# Shaping an antibody Fv against a PaaI family thioesterase

The surface this antibody covers on its target, a PaaI family thioesterase from Planctomycetota, is a patch of strands and adjoining loops. It is rich in charge, with acidic and basic side chains close together.

Target sequence: MTAESTPNNPPPQRDWAQNRFATLLHLPPLEMRDGGARMEFVVEEIHLRPGGVVHGGVFATVLDTVTGYVGYIVGPPNHEVLTMQLNVNMTSTAKLGDRLIATAKALHSGRRTAVVHGELRRDDGKLLATGSATLFYVKGEISS

Starting design: VH: QVQLKQSDAELVKPGASVKISCKASGYDFTEYAMHWVKQKPEQGLDWIGYIVADDDSTKYNEKFKDKVTLTADKSSSTASMHLNSLTSEDSAVYFCKRRPSKDAYWGQGTTLTVSS VL: DILMTQSHKFMSTSVGDRVSITCKASQDISKNVAWYQQKPGRSPKVLIYSASIRDTGVPDRFTGSGSGTDFTLTISNVQSEDLTDYFCQQLYDFPFTFGVGTKLELK

In silico complex, binder last:
């Protein structure tokens, strides 16, 4: 996909540490890239389920985070974004010490809604999960 | 023990095509991507791309996209790089490697010589 | 493409010395750098990944440091077998580009 979404909003100015769920999971700040978002992290013990592989909920959290961030960036000004649907297909597992890279790009951005695609890959390129998010825009500031 | 054994050196004519193979052993071939790197003497290293044998997904450096095709055969645990329309600029040592850095293993290299 | 610059193609040192090889990225790549050693006629061997993590079996005298754009491979107590080529590679974004290399030579 060579087409890129044009950002409508600046990156959030909030301290990443205020993102308490991401901080709990030791997830680092996202970064903006070519009209999309990217997050990378290394799998730690806190991410594992019994059996030594990454918990599927971690994949879902990461994909929700990167897709929501893109939705906010490409959305109308003075709106908050809400996830209305998140579909996650988990295609492979990850292990302690693996470096994982989540990316997201908007497929559609309208006045009321957005559709954002996300992928989670290990640093060698292997696909671990895909995400599809339908986002809804609400006027005003939910967090303020 | 992880091993990557590459095919023998090749001497080929300009305009021809060649296949360089990389046979993996000692691990589940579908668990890790296979990356390819080109090295010319005196000019350093170029990353070519990768293939994931699990789903045949690929990524190519745009520099090589029209030159190289990557394939993987799960039944023989063999990754292959196909180079077309060879010129003297394609003369190099080509390496396969498992993953880019963590737990990386390299093949021994395959020397390709394109003689005029 | 992200350019990786190793400013010194050649560096001279003596056995027992400490030497630092540098690599600069054309943009912020966080800690997404690997360092490789390559002896003549051999395949490259990874020494350091994620800027500072030593690969299994790599001697303690090899250390990596840096974040952002500036990265350093330091070899303490240089041994004769260390007098060879060193490359950096960024692993932040495709294509995964390499520096041109630095050859470490006997003074």
């Amino acid at each position: 996909m060579t087409a890129e979404s044009t950002p409508n909003n600046p990156p959030p100015q909030r301290d990443w540490a205020q993102n308490r769920f991401a901080t709990l999971l030791h997830l680092p700040p996202l970064e903006m890239r070519d009209g999309g978002a990217r997050m990378e992290f290394v799998v730690e013990e806190i991410h594992l389920r019994p059996g030594g592989v990454v918990h599927g909920g971690v994949f879902a959290t990461v994909l929700d985070t990167v897709t929501g961030y893109v939705g906010y960036i490409v959305g109308p000004p003075n709106h908050e974004v809400l996830t209305m649907q998140l579909n996650v297909n988990m295609t492979s597992t990850a292990k302690l010490g693996d470096r994982l890279i989540a990316t997201a790009k908007a497929l559609h951005s309208g006045r009321r809604t957005a559709v954002v695609h996300g992928e989670l890959r290990r640093d060698d390129g292997k696909l671990l999960a895909t995400g599809s998010a339908t986002l809804f825009y609400v006027k005003g500031e939910i967090s303020s | 023990q992880v091993q990557l054994k590459q095919s023998d050196a090749e001497l080929v004519k300009p305009g021809a095509s060649v296949k360089i193979s990389c046979k993996a052993s000692g691990y589940d071939f579908t668990e890790y991507a296979m990356h390819w790197v080109k090295q010319k003497p005196e000019q350093g290293l170029d990353w070519i791309g990768y293939i994931v044998a699990d789903d045949d997904s690929t990524k190519y450096n745009e520099k090589f996209k029209d030159k190289v095709t990557l394939t993987a055969d799960k039944s023989s645990s063999t990754a292959s790089m196909h180079l077309n329309s060879l010129t003297s600029e394609d003369s190099a040592v080509y390496f396969c490697k498992r993953r880019p850095s963590k737990d990386a293993y390299w093949g021994q290299g395959t020397t390709l010589t394109v003689s005029s | 493409d992200i350019l990786m610059t190793q400013s010194h193609k050649f560096m001279s040192t003596s056995v027992g010395d400490r030497v630092s090889i540098t690599c600069k990225a054309s943009q912020d790549i966080s800690k997404n750098v690997a360092w490789y050693q390559q002896k003549p006629g051999r395949s490259p061997k990874v020494l350091i990944y994620s800027a500072s993590i030593r690969d299994t079996g790599v001697p303690d005298r090899f250390t990596g440091s840096g974040s952002g754009t500036d990265f350093t491979l330091t070899i303490s107590n240089v041994q004769s077998e260390d007098l060879t080529d060193y490359f950096c590679q960024q692993l932040y974004d495709f294509p995964f580009t390499f520096g041109v290399g630095t050859k470490l030579e006997l003074k």

All structures and outcomes here are predictions, and none rests on a measurement. Binder residues are marked VH or VL, and numbering runs sequentially along each chain rather than following an antibody scheme. Each candidate makes one swap in the parent, the best design so far.

## VH Lys102→Val

How does the VH Lys102→Val candidate fare against the target, compared with the parent?

Result: It is predicted to fare far worse and is dropped. The CDR-H3 lysine rests against target Gly97, whereas with valine the binder cannot be placed reliably. A short, branched side chain may lack the reach or disturb the loop.

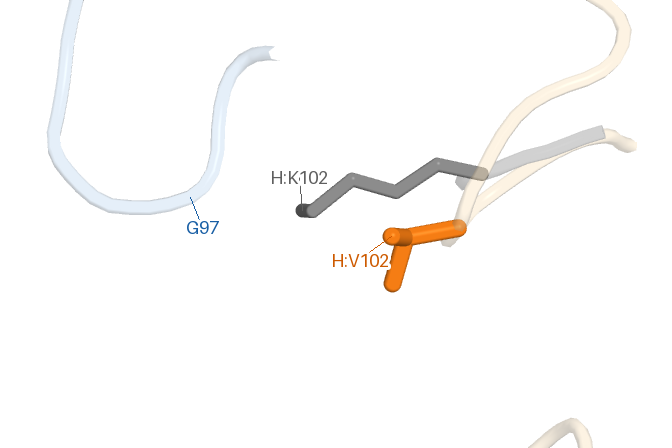
VH Lys102→Val beside target Gly97, with the old side chain gray, the new one orange and target residues blue. Each close-up shows one of several predicted models, with close polar atoms joined by dashes; a bond that most other predictions lack is treated as absent in the text.

## VL Leu91→Gln

How does VL Leu91→Gln alter recognition of the target?

Result: Predicted recognition improves, and this candidate becomes the parent. Either residue at this CDR-L3 position makes a backbone hydrogen bond to target Arg99, so the contacts do not explain the gain.

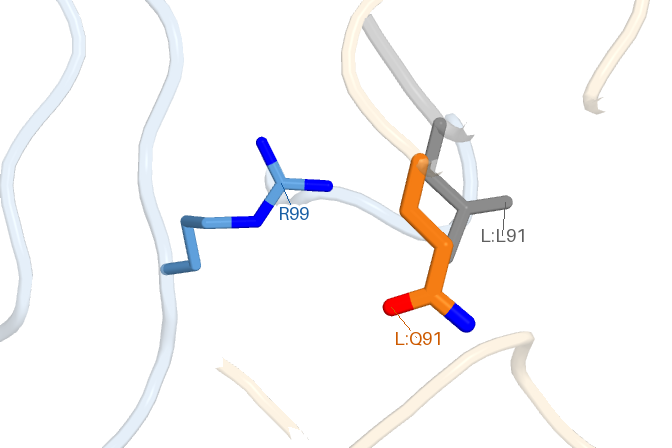
VL Leu91→Gln with target Arg99.

## VL Tyr92→Phe

Does VL Tyr92→Phe weaken or strengthen the binder's grip?

Result: Neither; the modelled grip is essentially unchanged, and tyrosine stays. Removing the hydroxyl costs CDR-L3 a hydrogen bond to target Glu31. The ring still lies against target Glu31 and Arg38 and now meets Arg33, while the backbone bond to Arg38 survives. The hydroxyl appears dispensable.

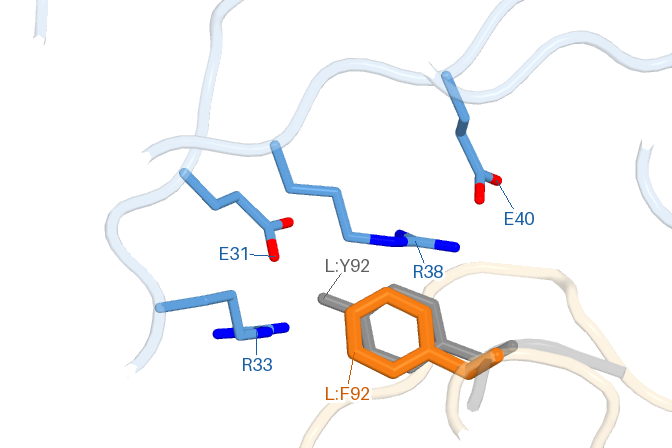
VL Tyr92→Phe with target Glu31, Arg33, Arg38 and Glu40.

## VH Tyr50→Thr

Does the VH Tyr50→Thr candidate hold the target more tightly?

Result: Seemingly not; its predicted grip loosens greatly, and the parent stands. The CDR-H2 tyrosine covers target Gly125, and threonine yields no dependable binding arrangement. Glycine leaves its backbone exposed, offering a surface that a ring can probably reach and threonine cannot.

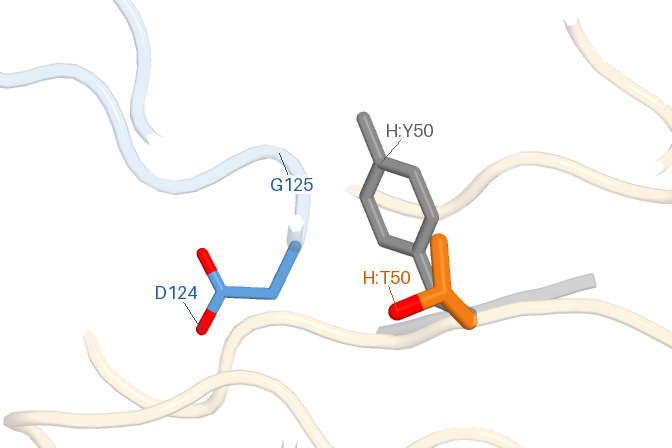
VH Tyr50→Thr with target Asp124 and Gly125.

## VH Glu31→Gln

How does VH Glu31→Gln change the interaction?

Result: The computed interaction is greatly diminished, so glutamate stays. This CDR-H1 residue makes backbone hydrogen bonds to target Arg122 and Lys126; with glutamine, the binder's placement becomes uncertain. Since glutamine has the same backbone and a similar size, the negative charge near these basic residues probably matters.

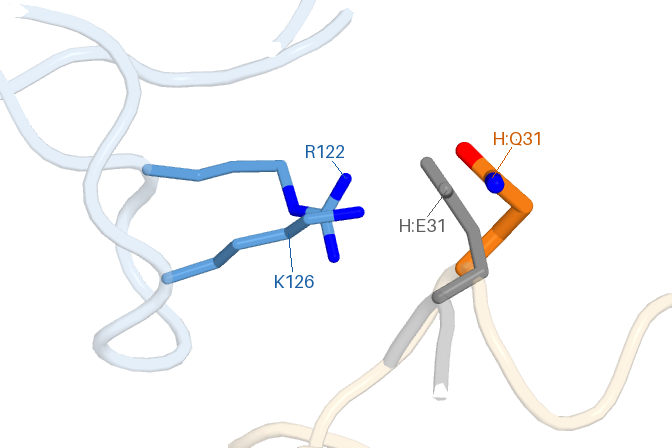
VH Glu31→Gln with target Arg122 and Lys126.

## VH Tyr32→Glu

How does VH Tyr32→Glu compare with the parent?

Result: It is predicted to fare far worse and is discarded. The CDR-H1 ring leans on target Arg122, and no convincing complex emerges with glutamate. An acid might seem a natural partner for arginine, but it gives up the broad ring and may be repelled by target Asp124.

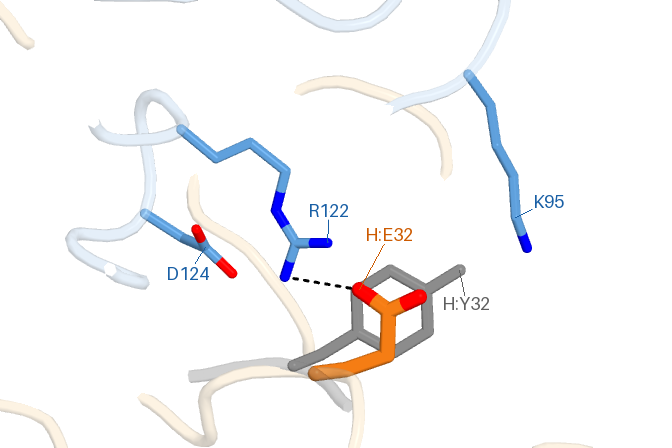
VH Tyr32→Glu with target Lys95, Arg122 and Asp124.

## VL Asn32→Trp

What does VL Asn32→Trp do to recognition?

Result: Modelled recognition improves, and the swap is carried forward. In CDR-L1, asparagine hydrogen-bonds to target Glu40 and Arg99. Tryptophan keeps the bond to Glu40 and spreads its ring over target Glu40, Val42 and Arg99. That broader contact seems to outweigh losing the bond to Arg99 and, elsewhere, the backbone bond from VH Glu31 to target Lys126.

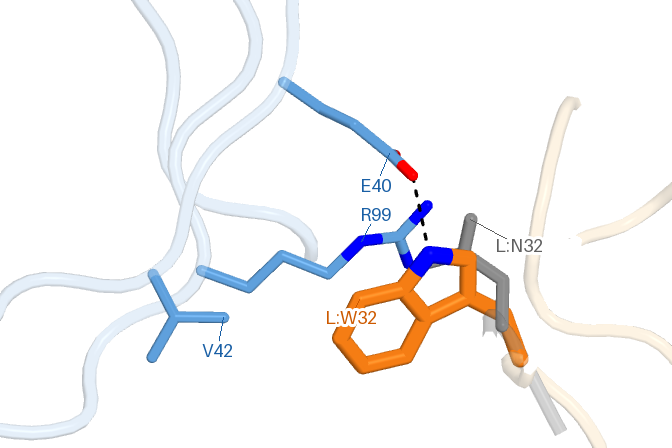
VL Asn32→Trp with target Glu40, Val42 and Arg99.

## VH Arg99→Asp

Does VH Arg99→Asp strengthen the grip or weaken it?

Result: It weakens the predicted grip, and arginine stays. Although close to the target's own Arg99, this CDR-H3 arginine forms a salt bridge with target Asp123 and hydrogen-bonds to its backbone. Aspartate keeps only the contact with target Asp124, and VH Glu31 loses a salt bridge to target Lys126. Those pairings apparently count for more than relief from repulsion.

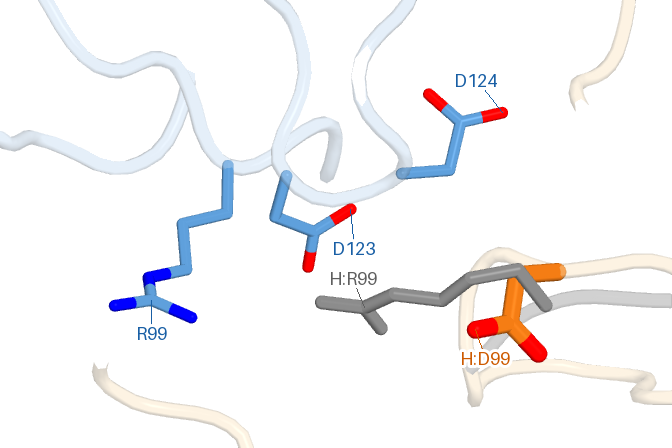
VH Arg99→Asp with target Arg99, Asp123 and Asp124.

## VL Trp32→Lys

Does the VL Trp32→Lys candidate hold on more tightly?

Result: Seemingly not; its computed grip is far looser, and tryptophan remains. The ring's fit over target Glu40, Val42 and Arg99 gives way to a complex too uncertain to interpret. Lysine could pair with the glutamate, but it lacks a flat face and may be repelled by the arginine.

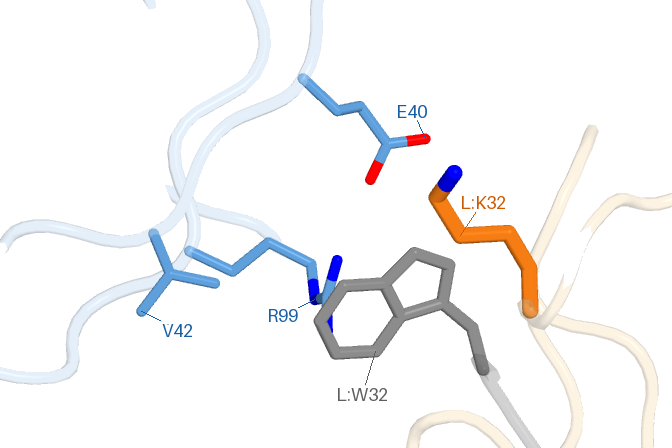
VL Trp32→Lys with target Glu40, Val42 and Arg99.

## VH Tyr32→Thr

How does VH Tyr32→Thr affect the interaction?

Result: The predicted interaction is sharply diminished, and the parent stands. In this parent tyrosine only grazes target Arg122 and Asp124, as does threonine, so contacts leave the loss unexplained. Given that glutamate also fares badly here, the ring may help hold CDR-H1 in shape.

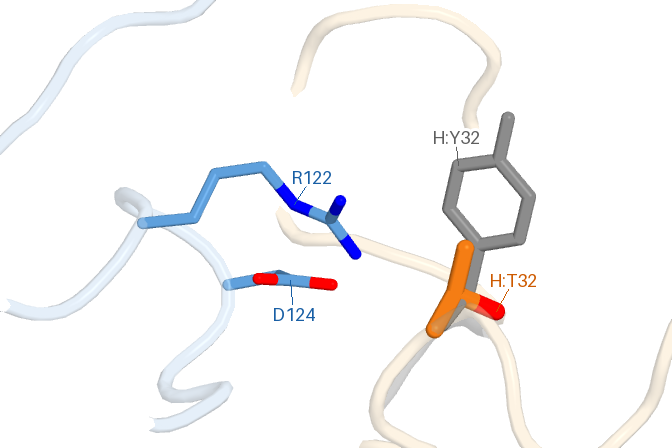
VH Tyr32→Thr with target Arg122 and Asp124.

## VH Tyr50→Glu

How does VH Tyr50→Glu fare beside the parent?

Result: It is predicted to fare worse and is set aside. Glutamate loses the ring's contact with target Gly125 and finds no lasting partner. The interface also shifts: VH His35, VH Val52 and VL Tyr92 lose contacts with target Asp124, Lys126 and Arg38 respectively, while VL Ile53 meets target Val42 and VL Tyr92 gains a backbone bond to target Arg33. Together with the threonine swap, this suggests that the ring helps seat the binder.

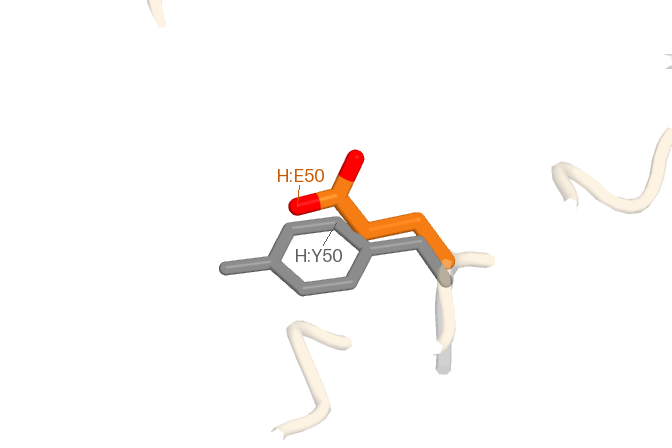
VH Tyr50→Glu, with the parent overlaid on the new pose and no target residue near enough to draw.

## VL Ser30→Lys

How does VL Ser30→Lys alter recognition?

Result: Predicted recognition improves, giving a new parent. The CDR-L1 serine has no consistent contact with the target, whereas lysine forms salt bridges with target Glu31 and Glu40. Its length and positive charge seem well suited to these acids.

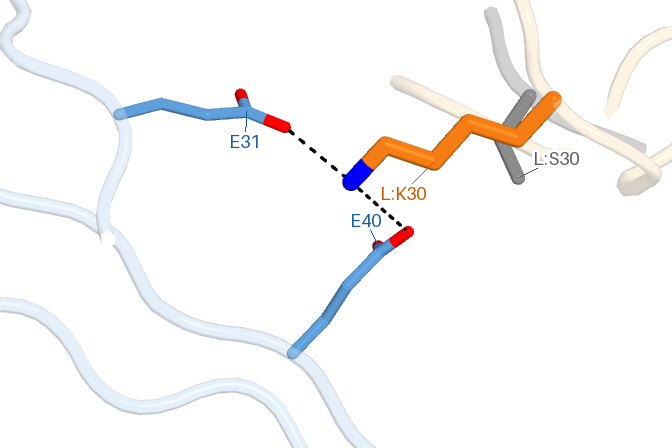
VL Ser30→Lys with target Glu31 and Glu40.

## VL Asp93→Glu

Does VL Asp93→Glu weaken or strengthen the grip?

Result: Neither; the expected grip is about the same, and aspartate stays. Both acids link CDR-L3 to target Arg33 through a salt bridge, suggesting that the exact length matters little. Elsewhere, VH Glu31 loses a salt bridge to target Arg122 without evident cost.

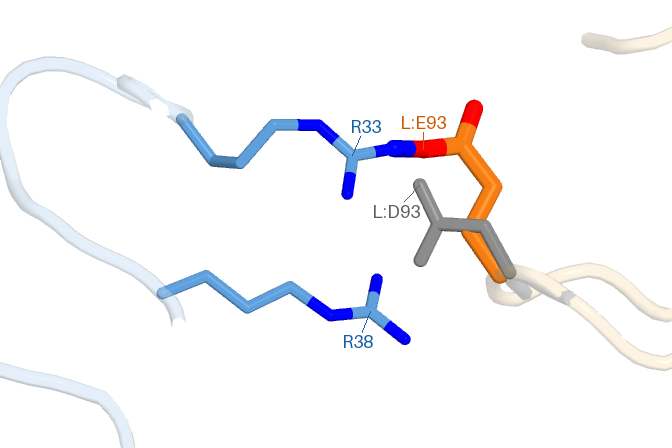
VL Asp93→Glu with target Arg33 and Arg38.

## VL Trp32→Gln

Does VL Trp32→Gln give a tighter hold?

Result: Seemingly not; the modelled grip loosens, and tryptophan is kept. Glutamine touches and hydrogen-bonds to target Glu40 and Arg99 but misses Val42. VL Lys30 loses its bridge to target Glu40, and VL Tyr92 its backbone bond to target Arg99, although VL Asp93 settles against target Arg33. Tryptophan thus outperforms asparagine, lysine and glutamine, probably through its broad ring.

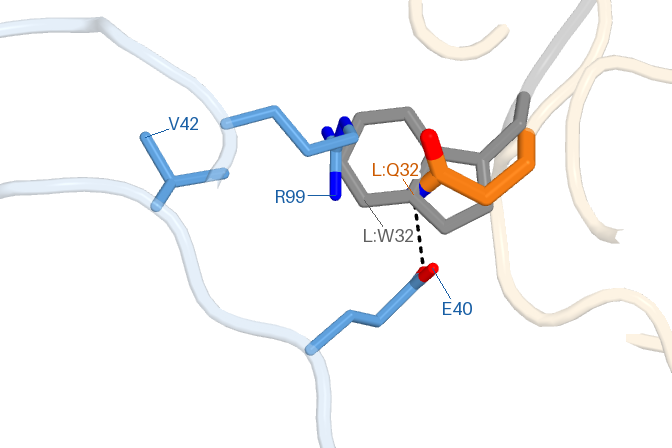
VL Trp32→Gln with target Glu40, Val42 and Arg99.

## VL Tyr92→Asp

How does VL Tyr92→Asp change the interaction?

Result: The computed interaction is about as strong, and the parent stands. Tyrosine hydrogen-bonds to target Glu31 and Arg33, touches Glu40, and makes backbone bonds to Arg38 and Arg99. Aspartate makes backbone bonds to target Arg33 and Arg38 and a salt bridge to Arg33, but sits near acidic Glu40. Like charges also meet between VL Lys30 and target Arg33, and between VL Asp93 and target Asp34, while VL Asp93 gains contact with Arg33. Gains and losses plausibly cancel.

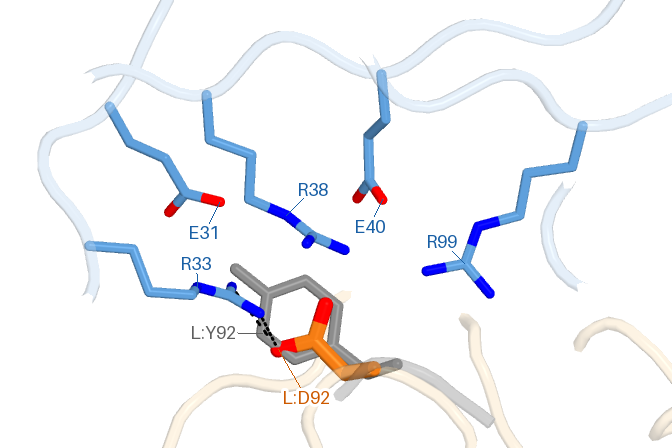
VL Tyr92→Asp with target Glu31, Arg33, Arg38, Glu40 and Arg99.

## What this target wants from a binder

The best design carries VL Ser30→Lys/Asn32→Trp/Leu91→Gln. It is predicted to be far better than the start, with moderate confidence in its modelled interface.

Final design: VH: QVQLKQSDAELVKPGASVKISCKASGYDFTEYAMHWVKQKPEQGLDWIGYIVADDDSTKYNEKFKDKVTLTADKSSSTASMHLNSLTSEDSAVYFCKRRPSKDAYWGQGTTLTVSS VL: DILMTQSHKFMSTSVGDRVSITCKASQDIKKWVAWYQQKPGRSPKVLIYSASIRDTGVPDRFTGSGSGTDFTLTISNVQSEDLTDYFCQQQYDFPFTFGVGTKLELK

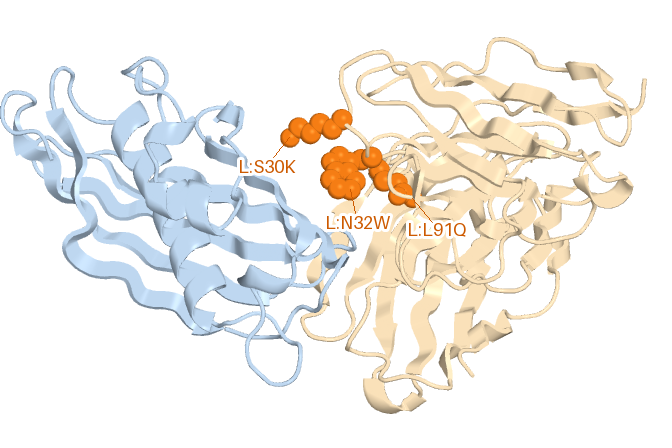
The final complex, with the target pale blue, the binder pale orange and side chains that differ from the start as orange spheres.

On VH, the predictions favor preserving the residues around the target stretch from Arg122 to Lys126: an acid at VH 31, tyrosine rings at VH 32 and VH 50, and arginine at VH 99 facing target Asp123. They also favor lysine over valine at VH 102, although it has no steady target contact in the final model.

On VL, they favor a long positive side chain at VL 30 for target Glu31 and Glu40, a broad ring that can donate a hydrogen bond at VL 32, and glutamine over leucine at VL 91. VL 92 accepts tyrosine, phenylalanine or aspartate, and either acid serves at VL 93.

They argue against removing the charge at VH 31, reversing it at VH 99, or trading the rings at VH 32, VH 50 and VL 32 for smaller polar or charged side chains, even on so charged a surface.